The target was NrdI, the class Ib ribonucleoside-diphosphate reductase assembly flavoprotein from an unclassified Corynebacterium.

Target sequence: MRPRIHYWSSNSRNTAALAGKLTTPTIRLGDDTIDDYTVLMTPTYEMPRQGDFIPRAVRSWLGRNGQWVIGVIGTGNRSFGCTFCQAAHDIADALHVPVLYRCELMGAPADIAAIDTGLRQHWKYLQHLRHPSPTT

Starting minibinder sequence: MARRRGVALVDENISQLSILIRNPDYSLFDVLDADMSDFVEVTEAEARRRLAAGELVVGLRTRSGRRRYLVLKDPRARLRARR

Predicted starting complex, target first:
Amino acid sequence: MRPRIHYWSSNSRNTAALAGKLTTPTIRLGDDTIDDYTVLMTPTYEMPRQGDFIPRAVRSWLGRNGQWVIGVIGTGNRSFGCTFCQAAHDIADALHVPVLYRCELMGAPADIAAIDTGLRQHWKYLQHLRHPSPTT
Amino acid sequence: MARRRGVALVDENISQLSILIRNPDYSLFDVLDADMSDFVEVTEAEARRRLAAGELVVGLRTRSGRRRYLVLKDPRARLRARR
């Protein structure tokens, strides 16, 4: 099974720019229903309504596809301090999957390398944690 | 394959790995690549105190459903990649 990322990006387009730099295949999420494992990459709303940091499109997509998410990558702005990547943390908690990486804005070359390498090296383990194989 | 249980406490009985990180200096990949000698297991109460203080906390769930919490032995030390 090959690593892939589904992402959403706000009007700032930082998450889309990050997605465009990765060698790991990235797919902009939408109305799709998927049938295989993926990693979710999402920004955090800067001005959450009623404490909801998760973008609406991401929340809707998770309602259909959350069972396939094996981990979450957060994008954000460190200037928000304790709420940096809060959407990724909230999603990870709800799905019982890990936050794999937190990336400031569109990412530096080191972030790109860490994400690509980390997903390639650990994909099978993350998949196994999500849905363990019964044998062999 | 052996190193995919990078919290060094990884065994075949781990059914979930959660990361309770508020510390922006670490990713899960850093934890998965780390040596067991960098971590110590603590109680949930201690894990909560360490998390509130901004330290790296790793949560595990065994196949039986038991939860375990790992923290850095030295919270100021950087994680080293396994050799």
């Amino acid at each position: 099974m090959r690593p892939r990322i589904h992402y959403w990006s706000s009007n700032s387009r930082n998450t889309a720019a990050l997605a465009g730099k990765l060698t790991t295949p990235t797919i902009r999420l939408g109305d799709d229903t998927i049938d295989d494992y993926t990693v979710l990459m999402t920004p955090t709303y800067e001005m959450p309504r009623q404490g909801d940091f998760i973008p609406r499109a991401v929340r809707s997509w998770l309602g259909r596809n959350g069972q396939w998410v094996i981990g979450v990558i957060g994008t954000g702005n460190r200037s928000f301090g304790c709420t940096f990547c809060q959407a990724a943390h909230d999603i990870a908690d709800a799905l019982h999957v890990p936050v794999l990486y937190r990336c400031e804005l569109m990412g530096a070359p080191a972030d790109i390398a860490a994400i690509d390498t980390g997903l390639r090296q650990h994909w099978k383990y993350l998949q196994h944690l999500r849905h363990p194989s019964p044998t062999t | 394959m052996a190193r995919r249980r990078g919290v060094a406490l990884v065994d075949e009985n781990i059914s979930q790995l959660s990361i309770l990180i508020r510390n922006p200096d670490y990713s899960l990949f850093d934890v998965l690549d780390a040596d067991m000698s960098d971590f110590v297991e603590v109680t949930e109460a201690e894990a909560r105190r360490r998390l509130a203080a901004g330290e790296l906390v790793v949560g595990l769930r065994t196949r039986s459903g038991r939860r375990r919490y790992l923290v850095l032995k030295d919270p100021r030390a950087r994680l080293r990649a396994r050799r």

Every structure and every effect on binding described here was computed, not measured.

## Mutant 1

With I to E at position 19 and N to K at position 23, the complex was predicted to be looser than with the starting design. The binder's I19, in its first strand, had grazed target V99, and its loop residue N23 had made a backbone hydrogen bond to target R102. Neither replacement held a contact, and a new hydrogen bond from binder Q16 to target D93 did not compensate. Lysine may have been unwelcome near the positively charged R102.

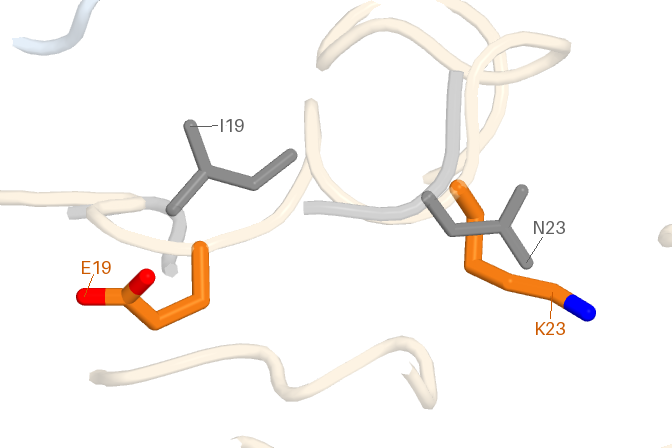
I to E at position 19 and N to K at position 23, with the old binder laid onto the new pose, old side chains gray and new ones orange; target residues, blue in these close-ups, are too distant to appear here. Each close-up shows one of several predicted models, with close polar atoms joined by dashes; the text follows the consensus of the predictions, so the two can differ.

## Mutant 2

Changing S to P at position 27 and F to I at position 29 made modelled binding drop sharply. Binder S27 had rested against target Y101, just ahead of the binder's first helix, from which F29 reached target L100, Y101, G118, L119 and H122. The mutant could not be placed reliably on the target. Isoleucine may have filled that hydrophobic pocket poorly, or proline may have distorted the approach to the helix.

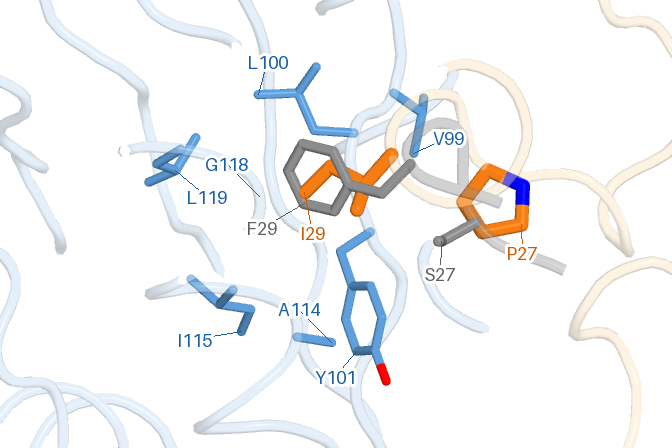
F to I at position 29 and S to P at position 27, with target residues including L100, Y101, G118 and L119.

## Mutant 3

The mutant with R to Q at position 4, L to T at position 17 and P to K at position 24 showed poorer predicted binding. Position 4 stayed out of contact. Binder L17 had lain against target L129, whereas the smaller threonine only brushed L129 and Y125. Binder P24 had leaned on target R78, whereas lysine merely skimmed C82 and R102. Lost nonpolar packing was a plausible cause.

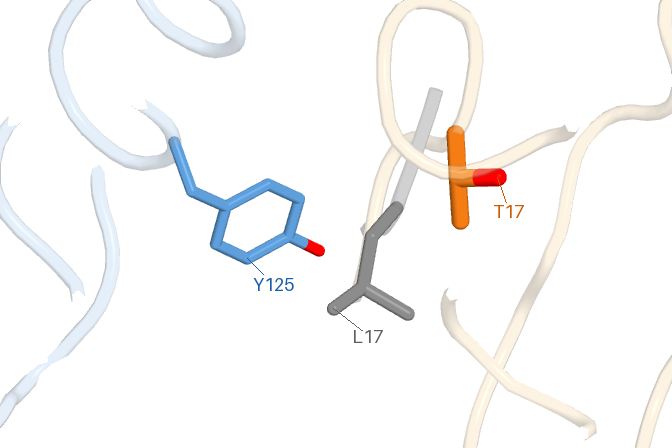
L to T at position 17 near target Y125, with the old binder laid onto the new pose.

## Mutant 4

With N to D at position 23 and R to E at position 48, estimated affinity was higher than that of the running best. Binder D23 kept the backbone hydrogen bond to target R102, and position 48, in the second helix, touched the target in neither form. The contacts thus offered no explanation, although a negative charge near R102 could have helped. Both changes were carried forward.

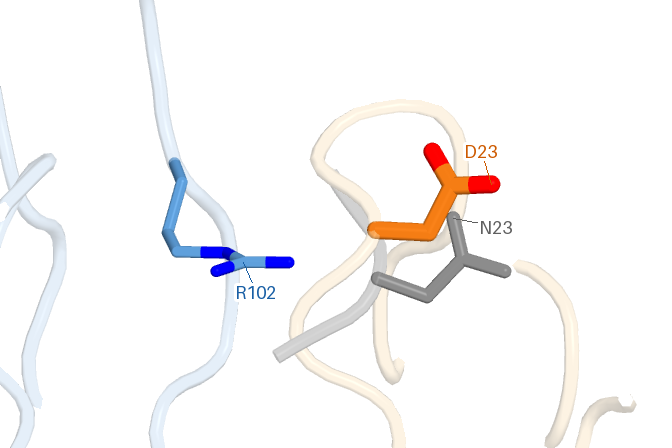
N to D at position 23, beside target R102.

## Mutant 5

After S to M at position 15 and F to T at position 29, predicted affinity was severely compromised. Binder S15 had only grazed target L129, while F29 had occupied the pocket lined by target L100, Y101, G118 and L119. No trustworthy complex emerged. Putting a small, polar side chain in place of the aromatic ring seemed the likelier culprit.

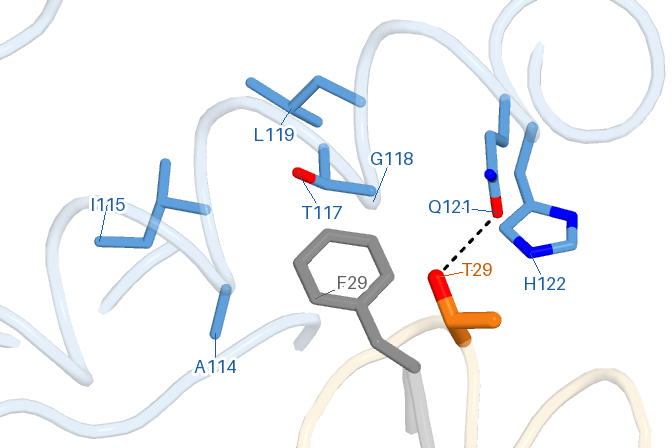
F to T at position 29, with target residues including I115, G118, L119 and H122.

## Mutant 6

With L to Q at position 32, R to H at position 63 and R to N at position 82, computed binding deteriorated greatly. Binder L32, in the first helix, had pressed against target H122 and Y125, loop residue R63 had lain on target P132, and R82 had made no lasting contact. The mutant's position on the target was uncertain. Glutamine probably suited those two rings less well than leucine, though its effect was not isolated.

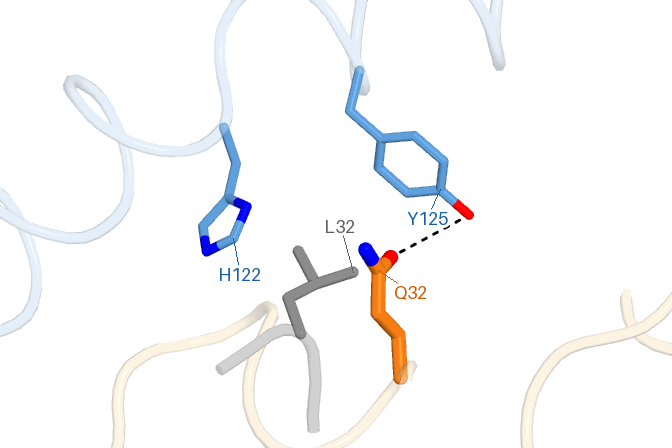
L to Q at position 32, with target H122 and Y125.

## Mutant 7

The complex bearing D to E at position 33 and R to K at position 63 was likely looser than with the running best. Binder E33 preserved the hydrogen bond to target H122, and binder F29 regained contact with that histidine, but K63 let go of target P132. Both changes conserved charge, so the result suggested that side-chain length or shape mattered too.

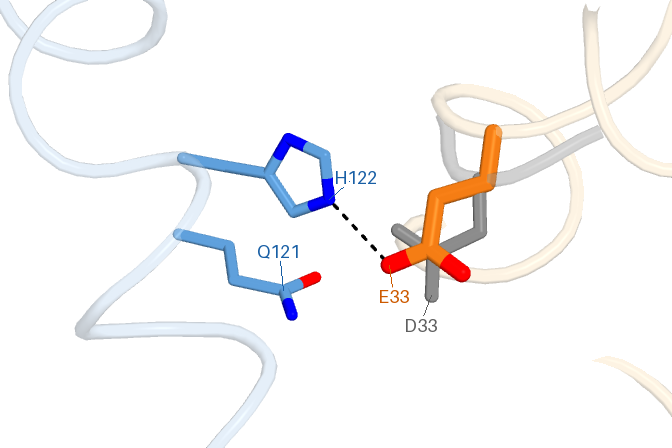
D to E at position 33, with target Q121 and H122.

## Mutant 8

Changing F to M at position 29, R to Y at position 63 and R to Q at position 82 lowered modelled binding steeply. The changes removed the ring from the pocket at target L100 and L119 and the arginine from target P132, and no dependable binding arrangement was found. Methionine is hydrophobic, but its flexible chain may have been a poor stand-in for a flat, rigid ring.

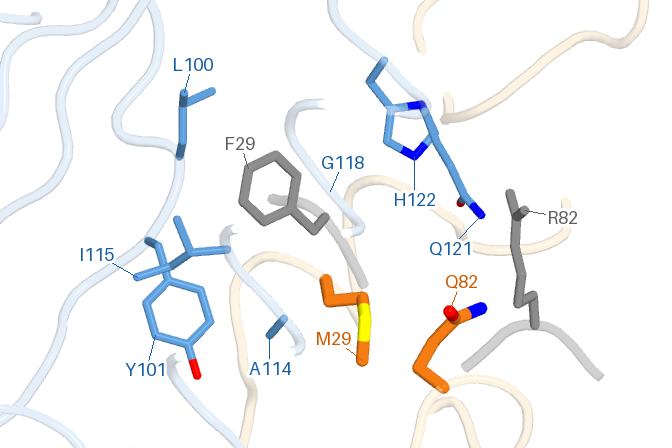
F to M at position 29 and R to Q at position 82, laid onto the earlier design's pose, with target residues including L100, Y101, G118 and H122.

## Mutant 9

The mutant with R to L at position 22 and D to F at position 33 showed far poorer predicted binding. Binder R22 had hydrogen-bonded to target Q86, lain against H89 and made a backbone hydrogen bond to R102, while binder D33 had hydrogen-bonded to target H122. The complex could not be modelled with confidence, perhaps because neither nonpolar replacement could make side-chain hydrogen bonds.

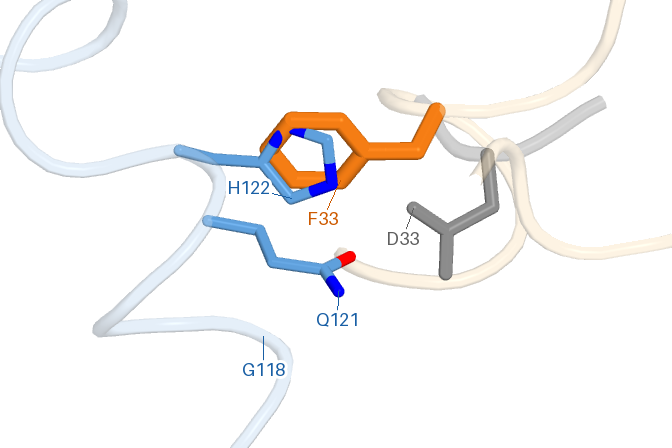
D to F at position 33, laid onto the earlier design's pose, with target G118, Q121 and H122.

## Mutant 10

With L to I at position 17 and A to R at position 77, estimated affinity exceeded that of the running best. Binder I17, like the leucine, touched target P98 and L129 only lightly, and position 77 remained out of contact.

The larger differences lay elsewhere. Binder R22 and D23 gave up their backbone hydrogen bonds to target R102, and binder P24 left target R78. Instead, D23 formed salt bridges with both arginines, and binder Q16 settled against target H96. The charge pairing plausibly accounted for the gain, though how either change prompted it was unclear. Both were kept.

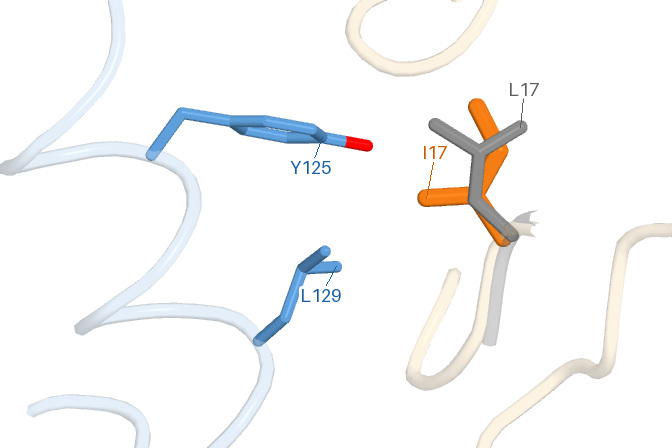
L to I at position 17, with target Y125 and L129.

## Mutant 11

After L to Y at position 9 and S to A at position 27, predicted affinity was badly compromised. Binder L9, in a loop, had held no lasting contact, and S27 had sat against target Y101. The mutant found no convincing placement. Either the lost hydroxyl just before the helix or the added bulk at position 9 could have been responsible.

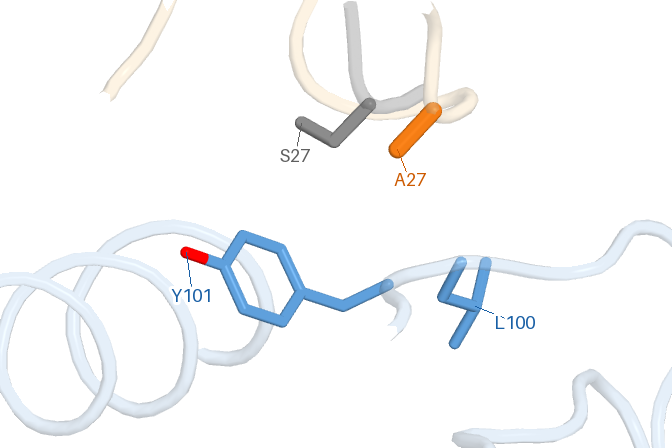
S to A at position 27, with target L100 and Y101.

## Mutant 12

With R to Y at position 22 and D to T at position 33, computed binding deteriorated markedly, and no reliable complex was obtained. Binder R22 by then only skimmed target Q86, H89 and R102, whereas D33 still hydrogen-bonded to target H122. Threonine may have lacked the reach or the charge to do the same.

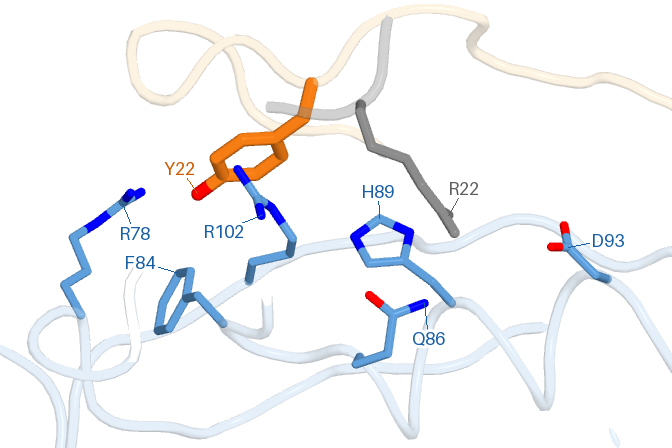
R to Y at position 22, laid onto the earlier design's pose, with target residues including Q86, H89 and R102.

## Mutant 13

The complex bearing Q to T at position 16 and F to W at position 29 was predicted to be looser than with the running best. Binder T16 stayed against target H96 and added a hydrogen bond to its backbone. Binder W29 kept the phenylalanine's partners, extended to target A114, H122 and L126, and hydrogen-bonded to the A114 backbone.

However, the binder's loop at positions 22 to 24 reverted to its earlier contacts, and D23 lost its salt bridges to target R78 and R102. The pocket accepted a larger ring, but the local gains apparently did not repay that loss.

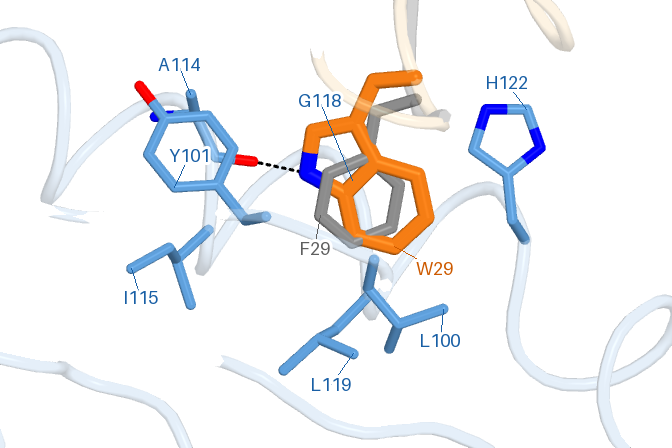
F to W at position 29, with target residues including L100, Y101, A114, L119 and H122.

## Mutant 14

Changing A to R at position 8, I to S at position 21 and D to A at position 38 raised modelled binding. None of these loop positions held a target contact before or after, and binder Q16 even lost its packing on target H96, so the contacts did not explain the result. All three changes joined the running best.

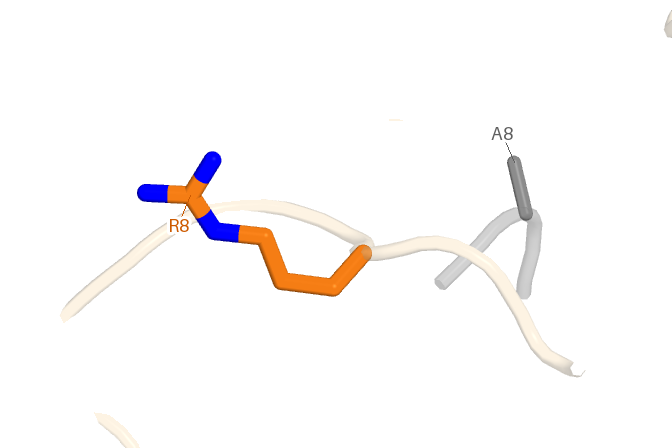
A to R at position 8, with the old binder laid onto the new pose and no target residue near enough to be drawn.

## Mutant 15

The mutant with S to K at position 18 and L to E at position 32 showed much poorer predicted binding and could not be positioned with any certainty. Binder S18 had only brushed target P98, whereas L32 had covered target H122 and Y125. Burying a carboxylate against those rings would probably have been costly.

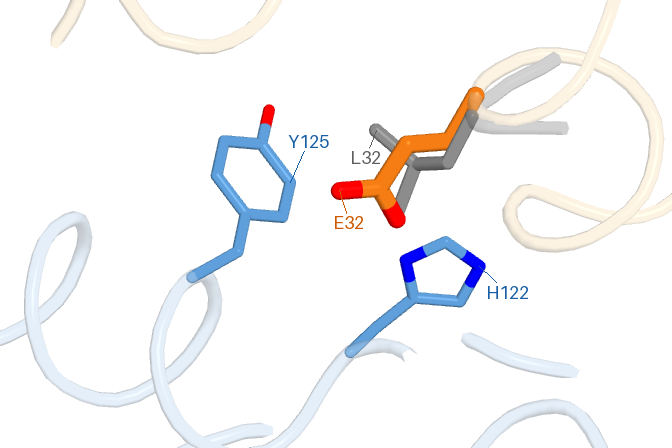
L to E at position 32, with target H122 and Y125.

## Mutant 16

With L to Q at position 9 and L to S at position 32, estimated affinity was far below that of the running best. Binder L9 had lightly touched target Y125, beside the packing of L32 on Y125 and H122. No credible complex remained, consistent with the loss of nonpolar cover over this part of the target's helix.

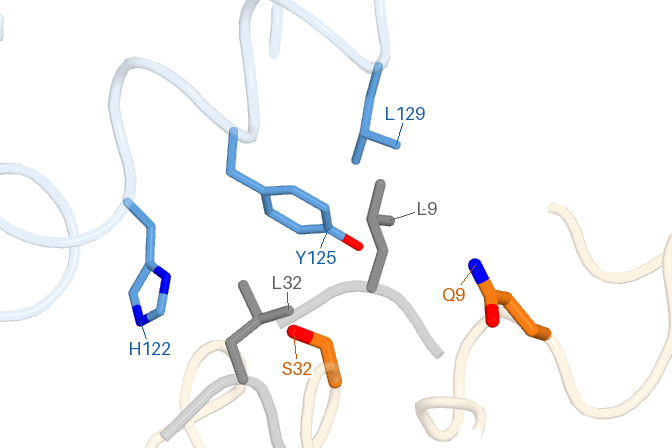
L to S at position 32 and L to Q at position 9, with target H122, Y125 and L129.

## Mutant 17

After L to I at position 9, I to K at position 17 and R to Y at position 63, predicted affinity was heavily compromised. Binder I9 lost the leucine's light touch on target Y125, and K17 lay against that ring instead. Binder Y63 retained the hydrogen bond that R63 had been making to target H128 but lost contact with P132. The salt bridges from binder D23 to target R78 and R102 also disappeared, which may have contributed substantially.

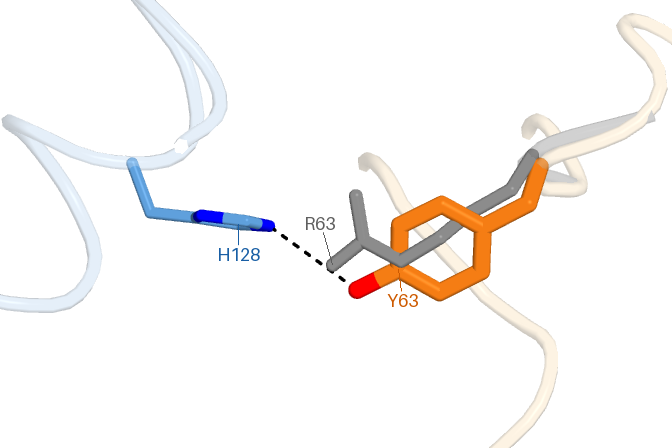
R to Y at position 63 near target H128, with the old binder laid onto the new pose.

## Mutant 18

With G to K at position 6, Q to F at position 16 and L to F at position 32, computed binding weakened. Position 6 stayed out of contact. Binder F16 spread over target H96, V97 and P98, where glutamine had only grazed H96 and L129, and binder F32 added target L126 to H122 and Y125. This broader packing did not explain the decline. Unlike the mutants with polar residues at position 32, however, this one still gave a well-defined complex.

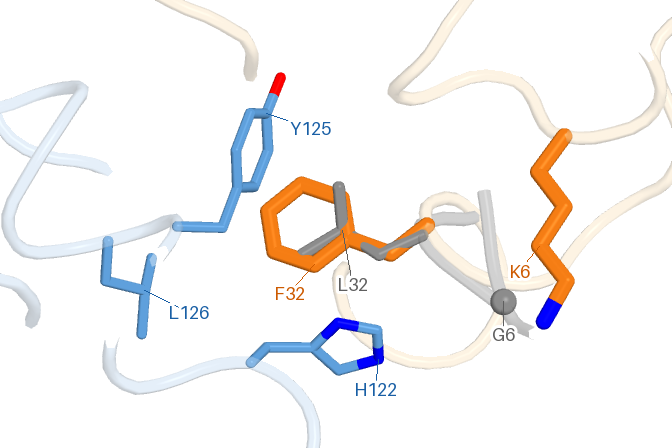
L to F at position 32 and G to K at position 6, with target H122, Y125 and L126.

## Mutant 19

The complex bearing D to S at position 23 and S to A at position 27 was likely much looser than with the running best. Binder S23 made neither of the aspartate's salt bridges to target R78 and R102. Binder A27 still touched target Y101, but F29 no longer did. Renewed contacts from binder Q16 to target H96, and from binder R22 to target Q86 and H89, did not compensate. The lost charge was a likely cause, although alanine at position 27 had also featured in mutant 11's large drop.

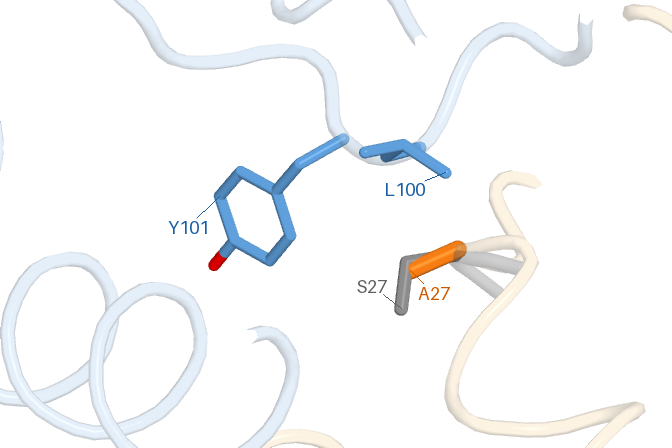
S to A at position 27, with target L100 and Y101.

## The final design

The best design overall was mutant 14, which also carried the changes from mutants 4 and 10. It was predicted to bind far better than the starting design, and its interface was modelled with confidence.

Final sequence: MARRRGVRLVDENISQISILSRDPDYSLFDVLDADMSAFVEVTEAEAERRLAAGELVVGLRTRSGRRRYLVLKDPRRRLRARR

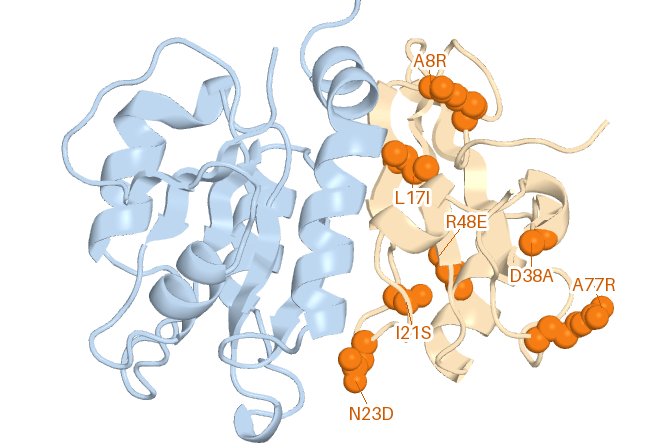
The whole final complex, with the target pale blue, the binder pale orange and the side chains that differ from the start as orange spheres.

## What the predictions favored

Because every mutant combined changes, the preferences of single positions remained inferences. The predictions favored a hydrophobic core on the binder's first helix. Binder L28, never varied, packed against target P98 and L100 and made a backbone-to-backbone hydrogen bond with L100. Position 29 did best with phenylalanine in the pocket of target L100, Y101, G118 and L119, and position 32 with leucine against target H122 and Y125. Mutants with larger aromatics at these two positions fared worse, and those with a nonaromatic residue at 29 or a polar one at 32 fared far worse.

Around that core, the predictions favored binder D23 pairing with target R78 and R102, S27 against target Y101, D33 hydrogen-bonding to target H122, and R63 reaching target H128 and P132. They argued against removing the negative charge at position 23, against even conservative swaps at positions 27, 33 and 63, and against adding bulk merely to gain contacts, especially at the expense of the D23 salt bridges.